# Nanobody substitutions against a bacterial recombinase

Target, a bacterial recombinase (possibly a single domain): MDDYEKFEAECEKRKNENHTFIIGFTRYLENKKLSQKTITKHVGNIDFYINDFLLYESPQEAAEGVTELNYFLGYWFIKKAMWASPTSIKENIASLKHFYSYMNKIGQVSAEELDEMKAEIKERKDDWIETVQRYDDLNIDMDDVWG

Starting nanobody (VHH): EVQLVESGGGLVQPGGSLRLSCAASGRIPTLRAMAWYRQAPGKGRELVAGITRYLLAEYADSVKGRFTISRDNAKNTLYLQMNSLRPEDTAVYYCAAASGPGYAGYFDNPSIYDYWGQGTLVTVSS

A model of the two together, with the target as the first chain:
Amino acid sequence: MDDYEKFEAECEKRKNENHTFIIGFTRYLENKKLSQKTITKHVGNIDFYINDFLLYESPQEAAEGVTELNYFLGYWFIKKAMWASPTSIKENIASLKHFYSYMNKIGQVSAEELDEMKAEIKERKDDWIETVQRYDDLNIDMDDVWG
Amino acid sequence: EVQLVESGGGLVQPGGSLRLSCAASGRIPTLRAMAWYRQAPGKGRELVAGITRYLLAEYADSVKGRFTISRDNAKNTLYLQMNSLRPEDTAVYYCAAASGPGYAGYFDNPSIYDYWGQGTLVTVSS
């Protein structure tokens, strides 16, 4: 199996594992008595995170994603998602908090990893929002967005 | 290329039922979301119902409790069971599908859909 076929096979394996996580996450959200619309939004955000973002270059496990928020929200999402905005950043933060709380509940991430993720969110949320605002500003040179 | 073909439209009396189907054919990517839209004469297209690949469904207020959206992921087929039909349900019904990112919570934004069917006419008349 060549390197490209090996990459594709690993991505399919991750997608199958991720499907199972999504089903469990959906049930987890239903048990929190969130509305169907809110559940659909969280599931869609997490589907994008674990199946598009984490599999983009090197297939990462969903659990490994607990440490990838800064790269995602501070760069990749802003550049790649046409709908990126301060609102969608905040919505994704909520979704990621729910998802990794679920992952902690099922033993996929440790309490320490979850706490570190929450601390990173607190530290960097304003920077992520400011970055997406600069990206959307027609009067700003793209070299100044990331900077 | 994905082609969406609707079927099951027709003439029905008020209070009647119809079941719409939409079959996808061609080289079909993963369809992350599918939806039924409708367009009455002289009006814009409006969302009727949407459903994700995880079978999470949403409905327009005007059809809640009367219509049921479903999909068969293995067959790439979308369905709409329409009960207690009313004259105001008269419209061309369109199947729509999204394969790319951007569908998260936005079923009523038509720009997220990559593929649209040609439509099937539903007429509810006494």

All structures and outcomes here are computed predictions, untested by experiment. Numbering runs sequentially along each chain, without an antibody scheme.

## The site

The nanobody sits on a mostly helical surface. From CDR2, Tyr54 and Leu56 cover a patch formed by target His19, Ile22, Ile39 and Val43. Binder Arg32 and Arg53 form salt bridges with target Asp52 and Asp47, respectively, and Asp47 also accepts hydrogen bonds from binder Tyr54 and Tyr103. CDR3 lies across target Thr40, Gly44, Phe48 and the loop residue Trp83.

Each design adds binder substitutions to the best sequence so far, called the reference, and is compared with it.

## Design 1: Arg32 to Tyr and Gly102 to Phe

For Arg32 to Tyr with Gly102 to Phe, the computed result is much weaker binding. In the reference, Arg32 in CDR1 pairs with target Asp52, while Gly102 in CDR3 grazes target Trp83. The variant has no reliable placement. Losing the charge pair or crowding the loop could be responsible, but the effects cannot be separated.

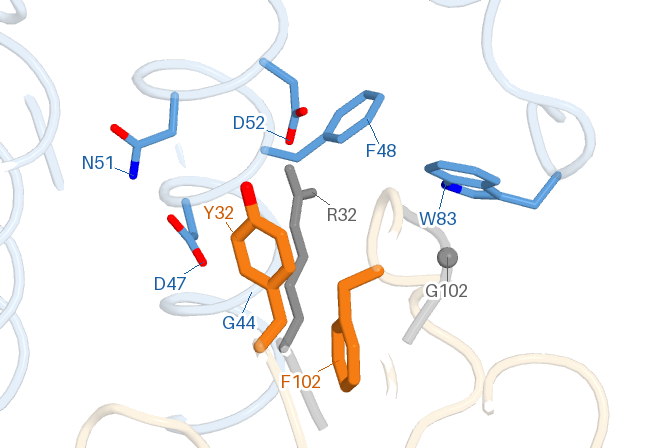
Arg32 to Tyr and Gly102 to Phe, with old side chains gray, new ones orange and target residues, including Asp52 and Trp83, blue. Dashes in these pictures mark polar contacts in a single prediction; some don't hold up in repeat predictions, and the text doesn't count them.

## Design 2: Ala57 to Ser and Phe107 to Arg

With Ala57 to Ser and Phe107 to Arg, the nanobody is predicted to bind far less tightly. Ala57 in CDR2 only brushes target Gln36, whereas Phe107 in CDR3 rests against target Thr40. The new contacts are uncertain. Arginine may be repelled by target Lys37 and Lys41, although the serine could also contribute.

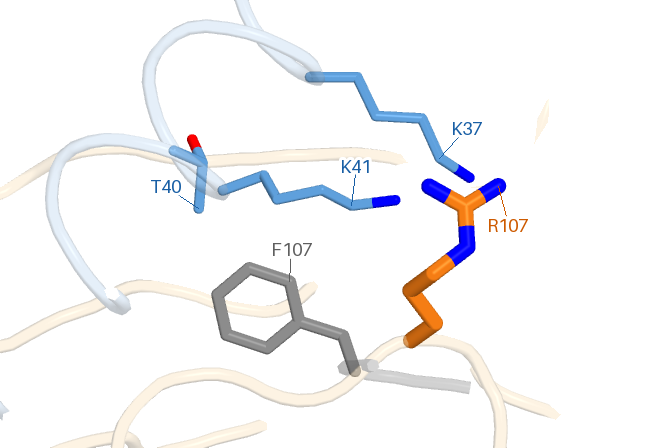
Phe107 to Arg, overlaid on the reference pose, beside target Lys37, Thr40 and Lys41.

## Design 3: Leu56 to Gly

Against the reference, Leu56 to Gly is computed to be negative for binding. This CDR2 leucine nestles against target Ile39 and Val43. Glycine has no side chain to cover them and makes the backbone more flexible, either of which could explain the loss, though the variant's position is unresolved.

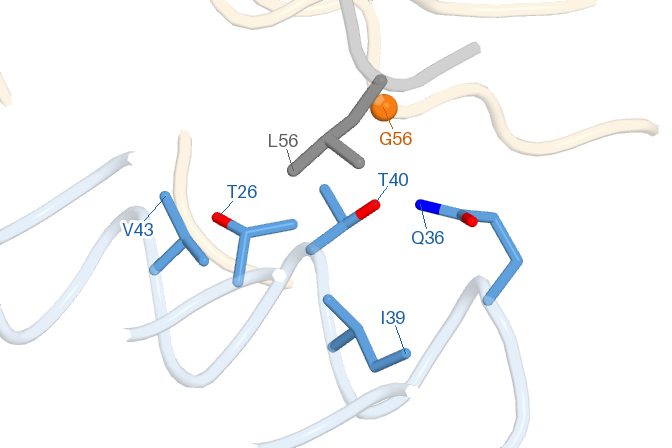
Leu56 to Gly beside target Ile39, Thr40 and Val43.

## Design 4: Thr52 to Tyr

The Thr52 to Tyr variant's predicted grip is much looser than before. Thr52 in CDR2 makes only glancing contact with target Thr40. No trustworthy pose emerges with tyrosine, whose ring may be too large here. Light contact need not mean spare room.

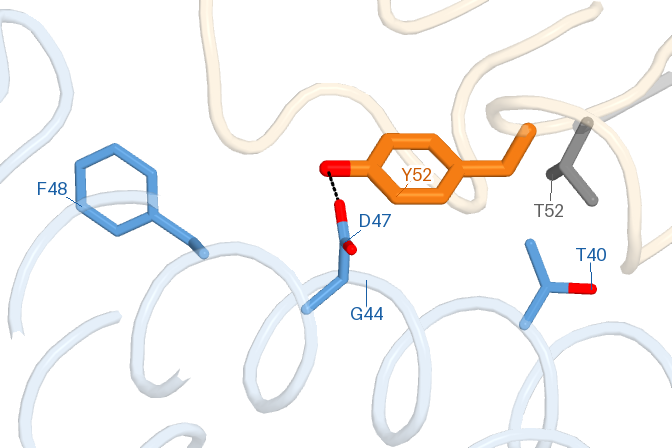
Thr52 to Tyr near target Thr40, Gly44, Asp47 and Phe48.

## Design 5: Thr52 to Ser

The modelled effect of Thr52 to Ser on binding is unfavorable. Serine keeps the hydroxyl but drops a methyl group. The faint contact with target Thr40 hardly explains the loss, and the new pose is uncertain. Since larger and smaller replacements both lose ground, threonine's branched shape may support the CDR2 loop.

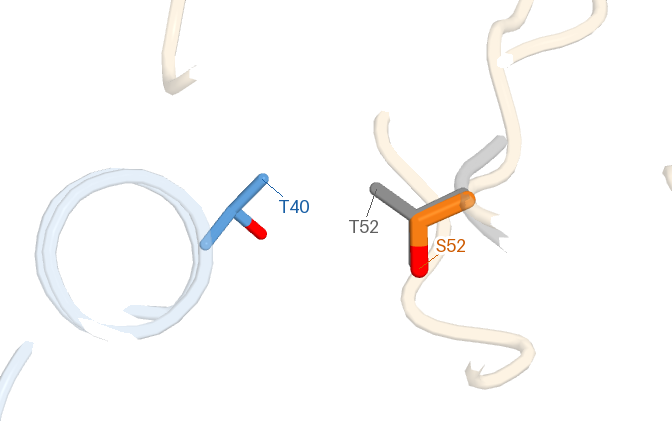
Thr52 to Ser beside target Thr40.

## Design 6: Thr52 to Ser and Tyr54 to Leu

Combining Thr52 to Ser with Tyr54 to Leu gives weaker computed binding. Tyr54 lies against target His19, Ile22 and Val43 and donates a hydrogen bond to Asp47, which leucine's side chain cannot do. The variant is not placed reliably, and because Ser52 is unfavorable alone, leucine's share is unknown.

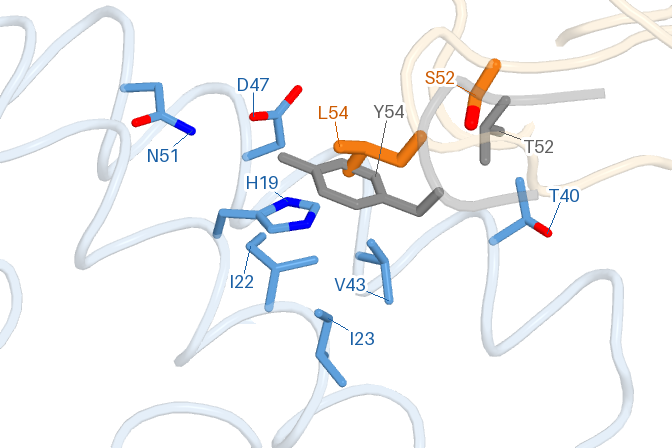
Thr52 to Ser and Tyr54 to Leu near target His19, Ile22, Thr40, Val43 and Asp47.

## Design 7: Tyr54 to Trp

With Tyr54 to Trp, the nanobody is predicted to bind more tightly. Tryptophan meets the same target residues, His19, Ile22, Val43 and Asp47, and keeps a hydrogen bond to Asp47. Its larger ring system plausibly covers the patch more fully while still offering a donor. This design becomes the reference.

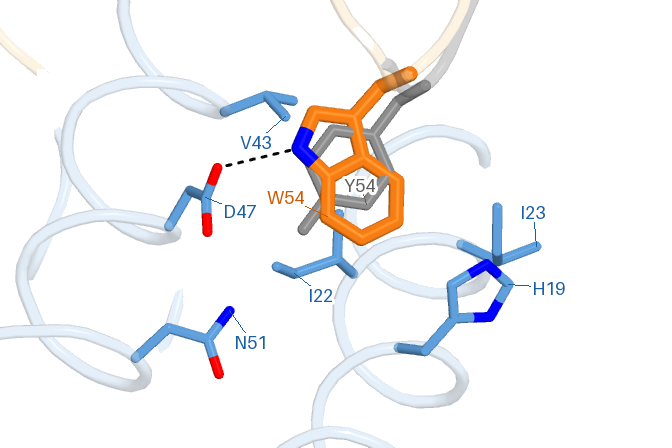
Tyr54 to Trp beside target His19, Ile22, Val43 and Asp47.

## Design 8: Ala104 to Gln

Compared with the reference, Ala104 to Gln leaves computed binding about level. Ala104 in CDR3 here scarcely reaches target Lys41 and Asn45. Glutamine hydrogen-bonds to Asn45 and leans on Trp83, but the cost of ordering and desolvating it may cancel those gains. The reference keeps alanine.

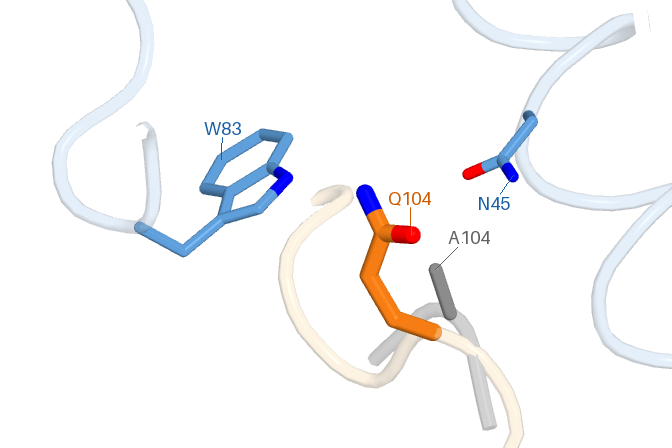
Ala104 to Gln near target Asn45 and Trp83.

## Design 9: Trp54 to Tyr and Tyr106 to Phe

The variant with Trp54 to Tyr and Tyr106 to Phe has a looser predicted grip. Position 54 keeps its partners but reverts to the ring that fares less well in design 7. In CDR3, Phe106 loses tyrosine's hydrogen bond to target Glu91 and makes no lasting contact. Whether that adds to the cost of the reversion is unclear.

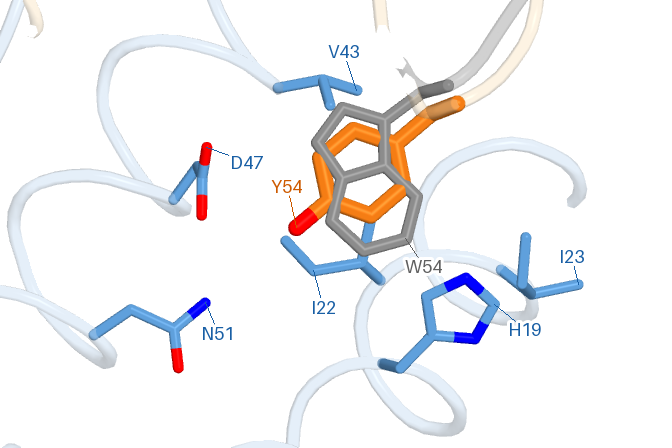
Trp54 to Tyr beside target His19, Ile22, Val43 and Asp47.

## Design 10: Gly105 to Tyr and Phe107 to Leu

Together, Gly105 to Tyr and Phe107 to Leu have a favorable modelled effect on binding. Gly105 merely skims target Lys37, whereas Tyr105 fits against Lys41, Asn45, Trp83 and Ser88 and hydrogen-bonds to Asn45 and Asn92. Binder Tyr106 also settles against target Trp83, while Leu107 retains little of phenylalanine's contact with Thr40.

The new tyrosine, with a broad ring and polar tip suited to this mixed surface, is the likelier contributor, but neither substitution is tested alone. Both join Trp54 in the reference.

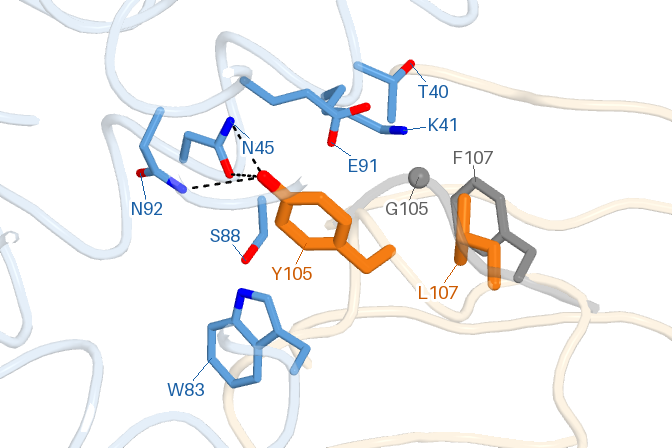
Gly105 to Tyr and Phe107 to Leu near target Thr40, Asn45, Trp83, Ser88 and Asn92.

## Design 11: Leu56 to Trp

For Leu56 to Trp, the computed result is much weaker binding. Leu56 now sits among target Thr26, Ile39, Thr40 and Val43, and the variant finds no convincing pose. Taken with the glycine result, this suggests a space sized for a medium hydrophobic side chain.

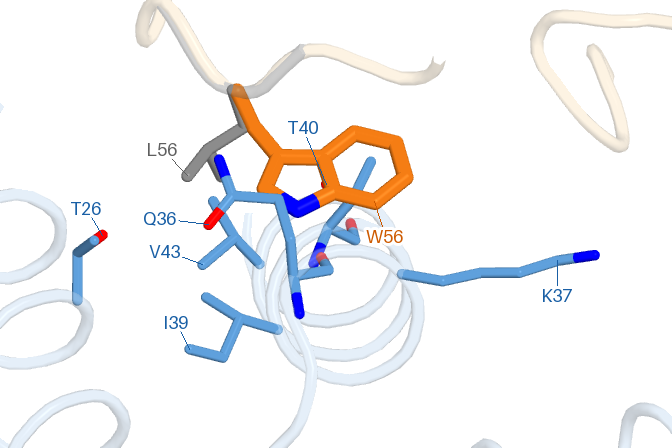
Leu56 to Trp, overlaid on the reference pose, beside target Thr26, Ile39, Thr40 and Val43.

## Design 12: Pro101 to Gly

With Pro101 to Gly, the nanobody is expected to bind less tightly. Proline's ring lies against target Phe48 and Trp83, which glycine hardly reaches. The loss probably reflects poorer packing with these aromatics, and perhaps a more flexible CDR3.

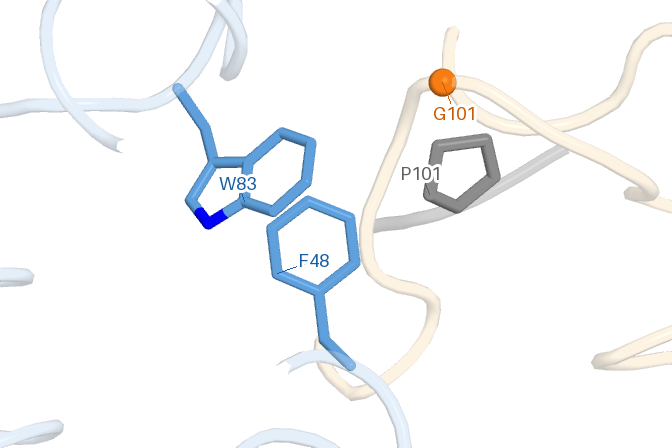
Pro101 to Gly beside target Phe48 and Trp83.

## Design 13: Ala104 to Gln

Against the current reference, Ala104 to Gln is computed to be positive for binding. Alanine rests on target Gly44. Glutamine extends along Thr40, Lys41 and Gly44, hydrogen-bonding to Asn45 and the Gly44 backbone.

The same substitution is neutral in design 8, where Tyr105 and Leu107 are absent. Those neighbors may steer glutamine toward the helix, where its amide is better satisfied. Gln104 enters the reference.

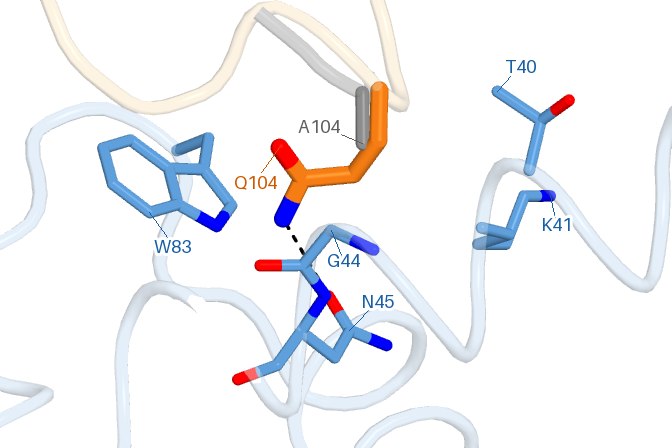
Ala104 to Gln beside target Thr40, Lys41, Gly44 and Asn45.

## Design 14: Tyr105 to Trp

The Tyr105 to Trp variant's predicted grip is looser than before. Tryptophan contacts target Trp83, Ser88 and Glu91, but gives up tyrosine's packing with Lys41 and Asn45 and its hydrogen bonds to Asn45, Glu91 and Asn92. Extra aromatic surface apparently cannot replace that polar network.

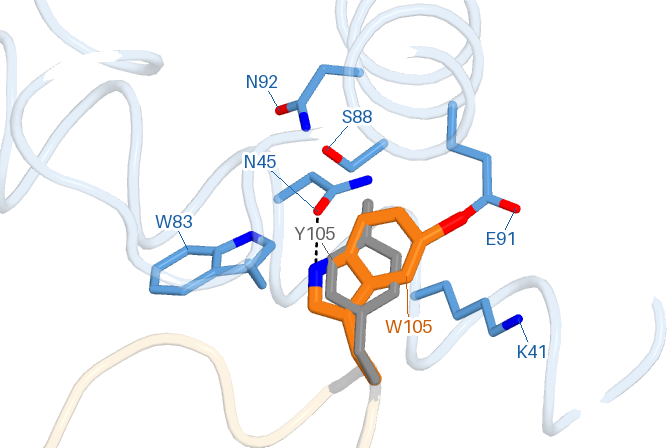
Tyr105 to Trp among target Lys41, Asn45, Trp83, Ser88, Glu91 and Asn92.

## Design 15: Gln104 to Ser

The modelled effect of Gln104 to Ser on binding is unfavorable. Serine only grazes target Thr40, Lys41, Gly44 and Asn45, and glutamine's hydrogen bonds disappear. Polarity seems insufficient without reach, so Gln104 stays.

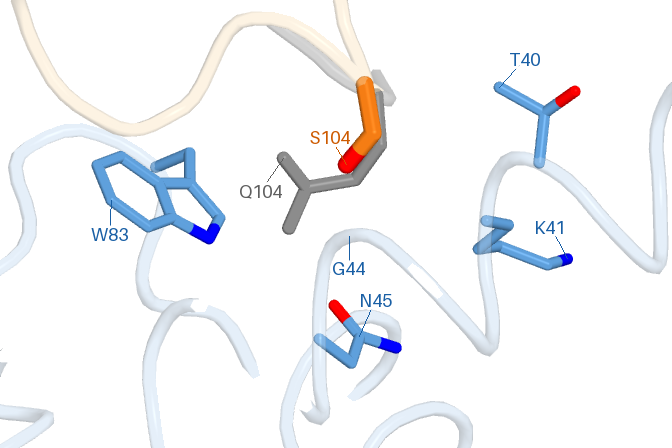
Gln104 to Ser beside target Thr40, Lys41, Gly44 and Asn45.

## The final design

Design 13 is the best overall, with far better predicted binding than the start. It carries Tyr54 to Trp, Ala104 to Gln, Gly105 to Tyr and Phe107 to Leu.

Final sequence: EVQLVESGGGLVQPGGSLRLSCAASGRIPTLRAMAWYRQAPGKGRELVAGITRWLLAEYADSVKGRFTISRDNAKNTLYLQMNSLRPEDTAVYYCAAASGPGYQYYLDNPSIYDYWGQGTLVTVSS

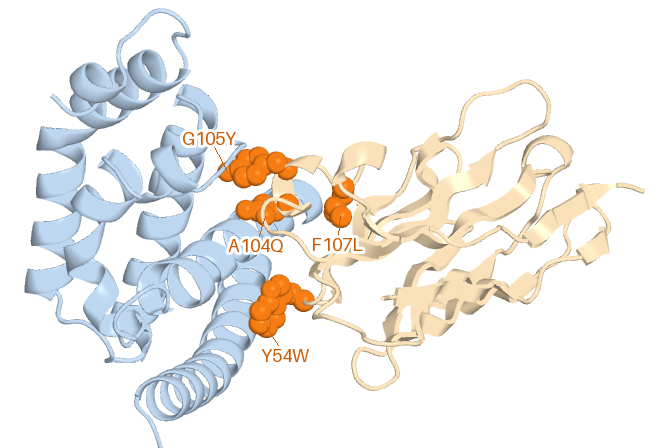
The final complex, with the target pale blue, the binder pale orange and side chains that differ from the start as orange spheres.

## What this target wants from a binder

In CDR2, the predictions favor a large aromatic hydrogen-bond donor, Trp54, beside target Ile22 and Asp47, along with the medium hydrophobic Leu56 and the compact, branched Thr52. In CDR3, they favor Pro101 against target Phe48 and Trp83, Tyr105 bonding to target Asn45, Glu91 and Asn92, and the long polar Gln104 once Tyr105 and Leu107 are present. Binder Arg32, Arg53 and Tyr103 engage the target's aspartates in both the starting and final models, though none is tested alone.

The predictions argue against enlarging or shrinking positions 52 and 56, and against glycine at 101, serine at 104 or tryptophan at 105. Tyr32 with Phe102, and Ser57 with Arg107, are disfavored as pairs. Overall, they favor added size where the side chain can both pack against the target and meet its hydrogen-bonding groups.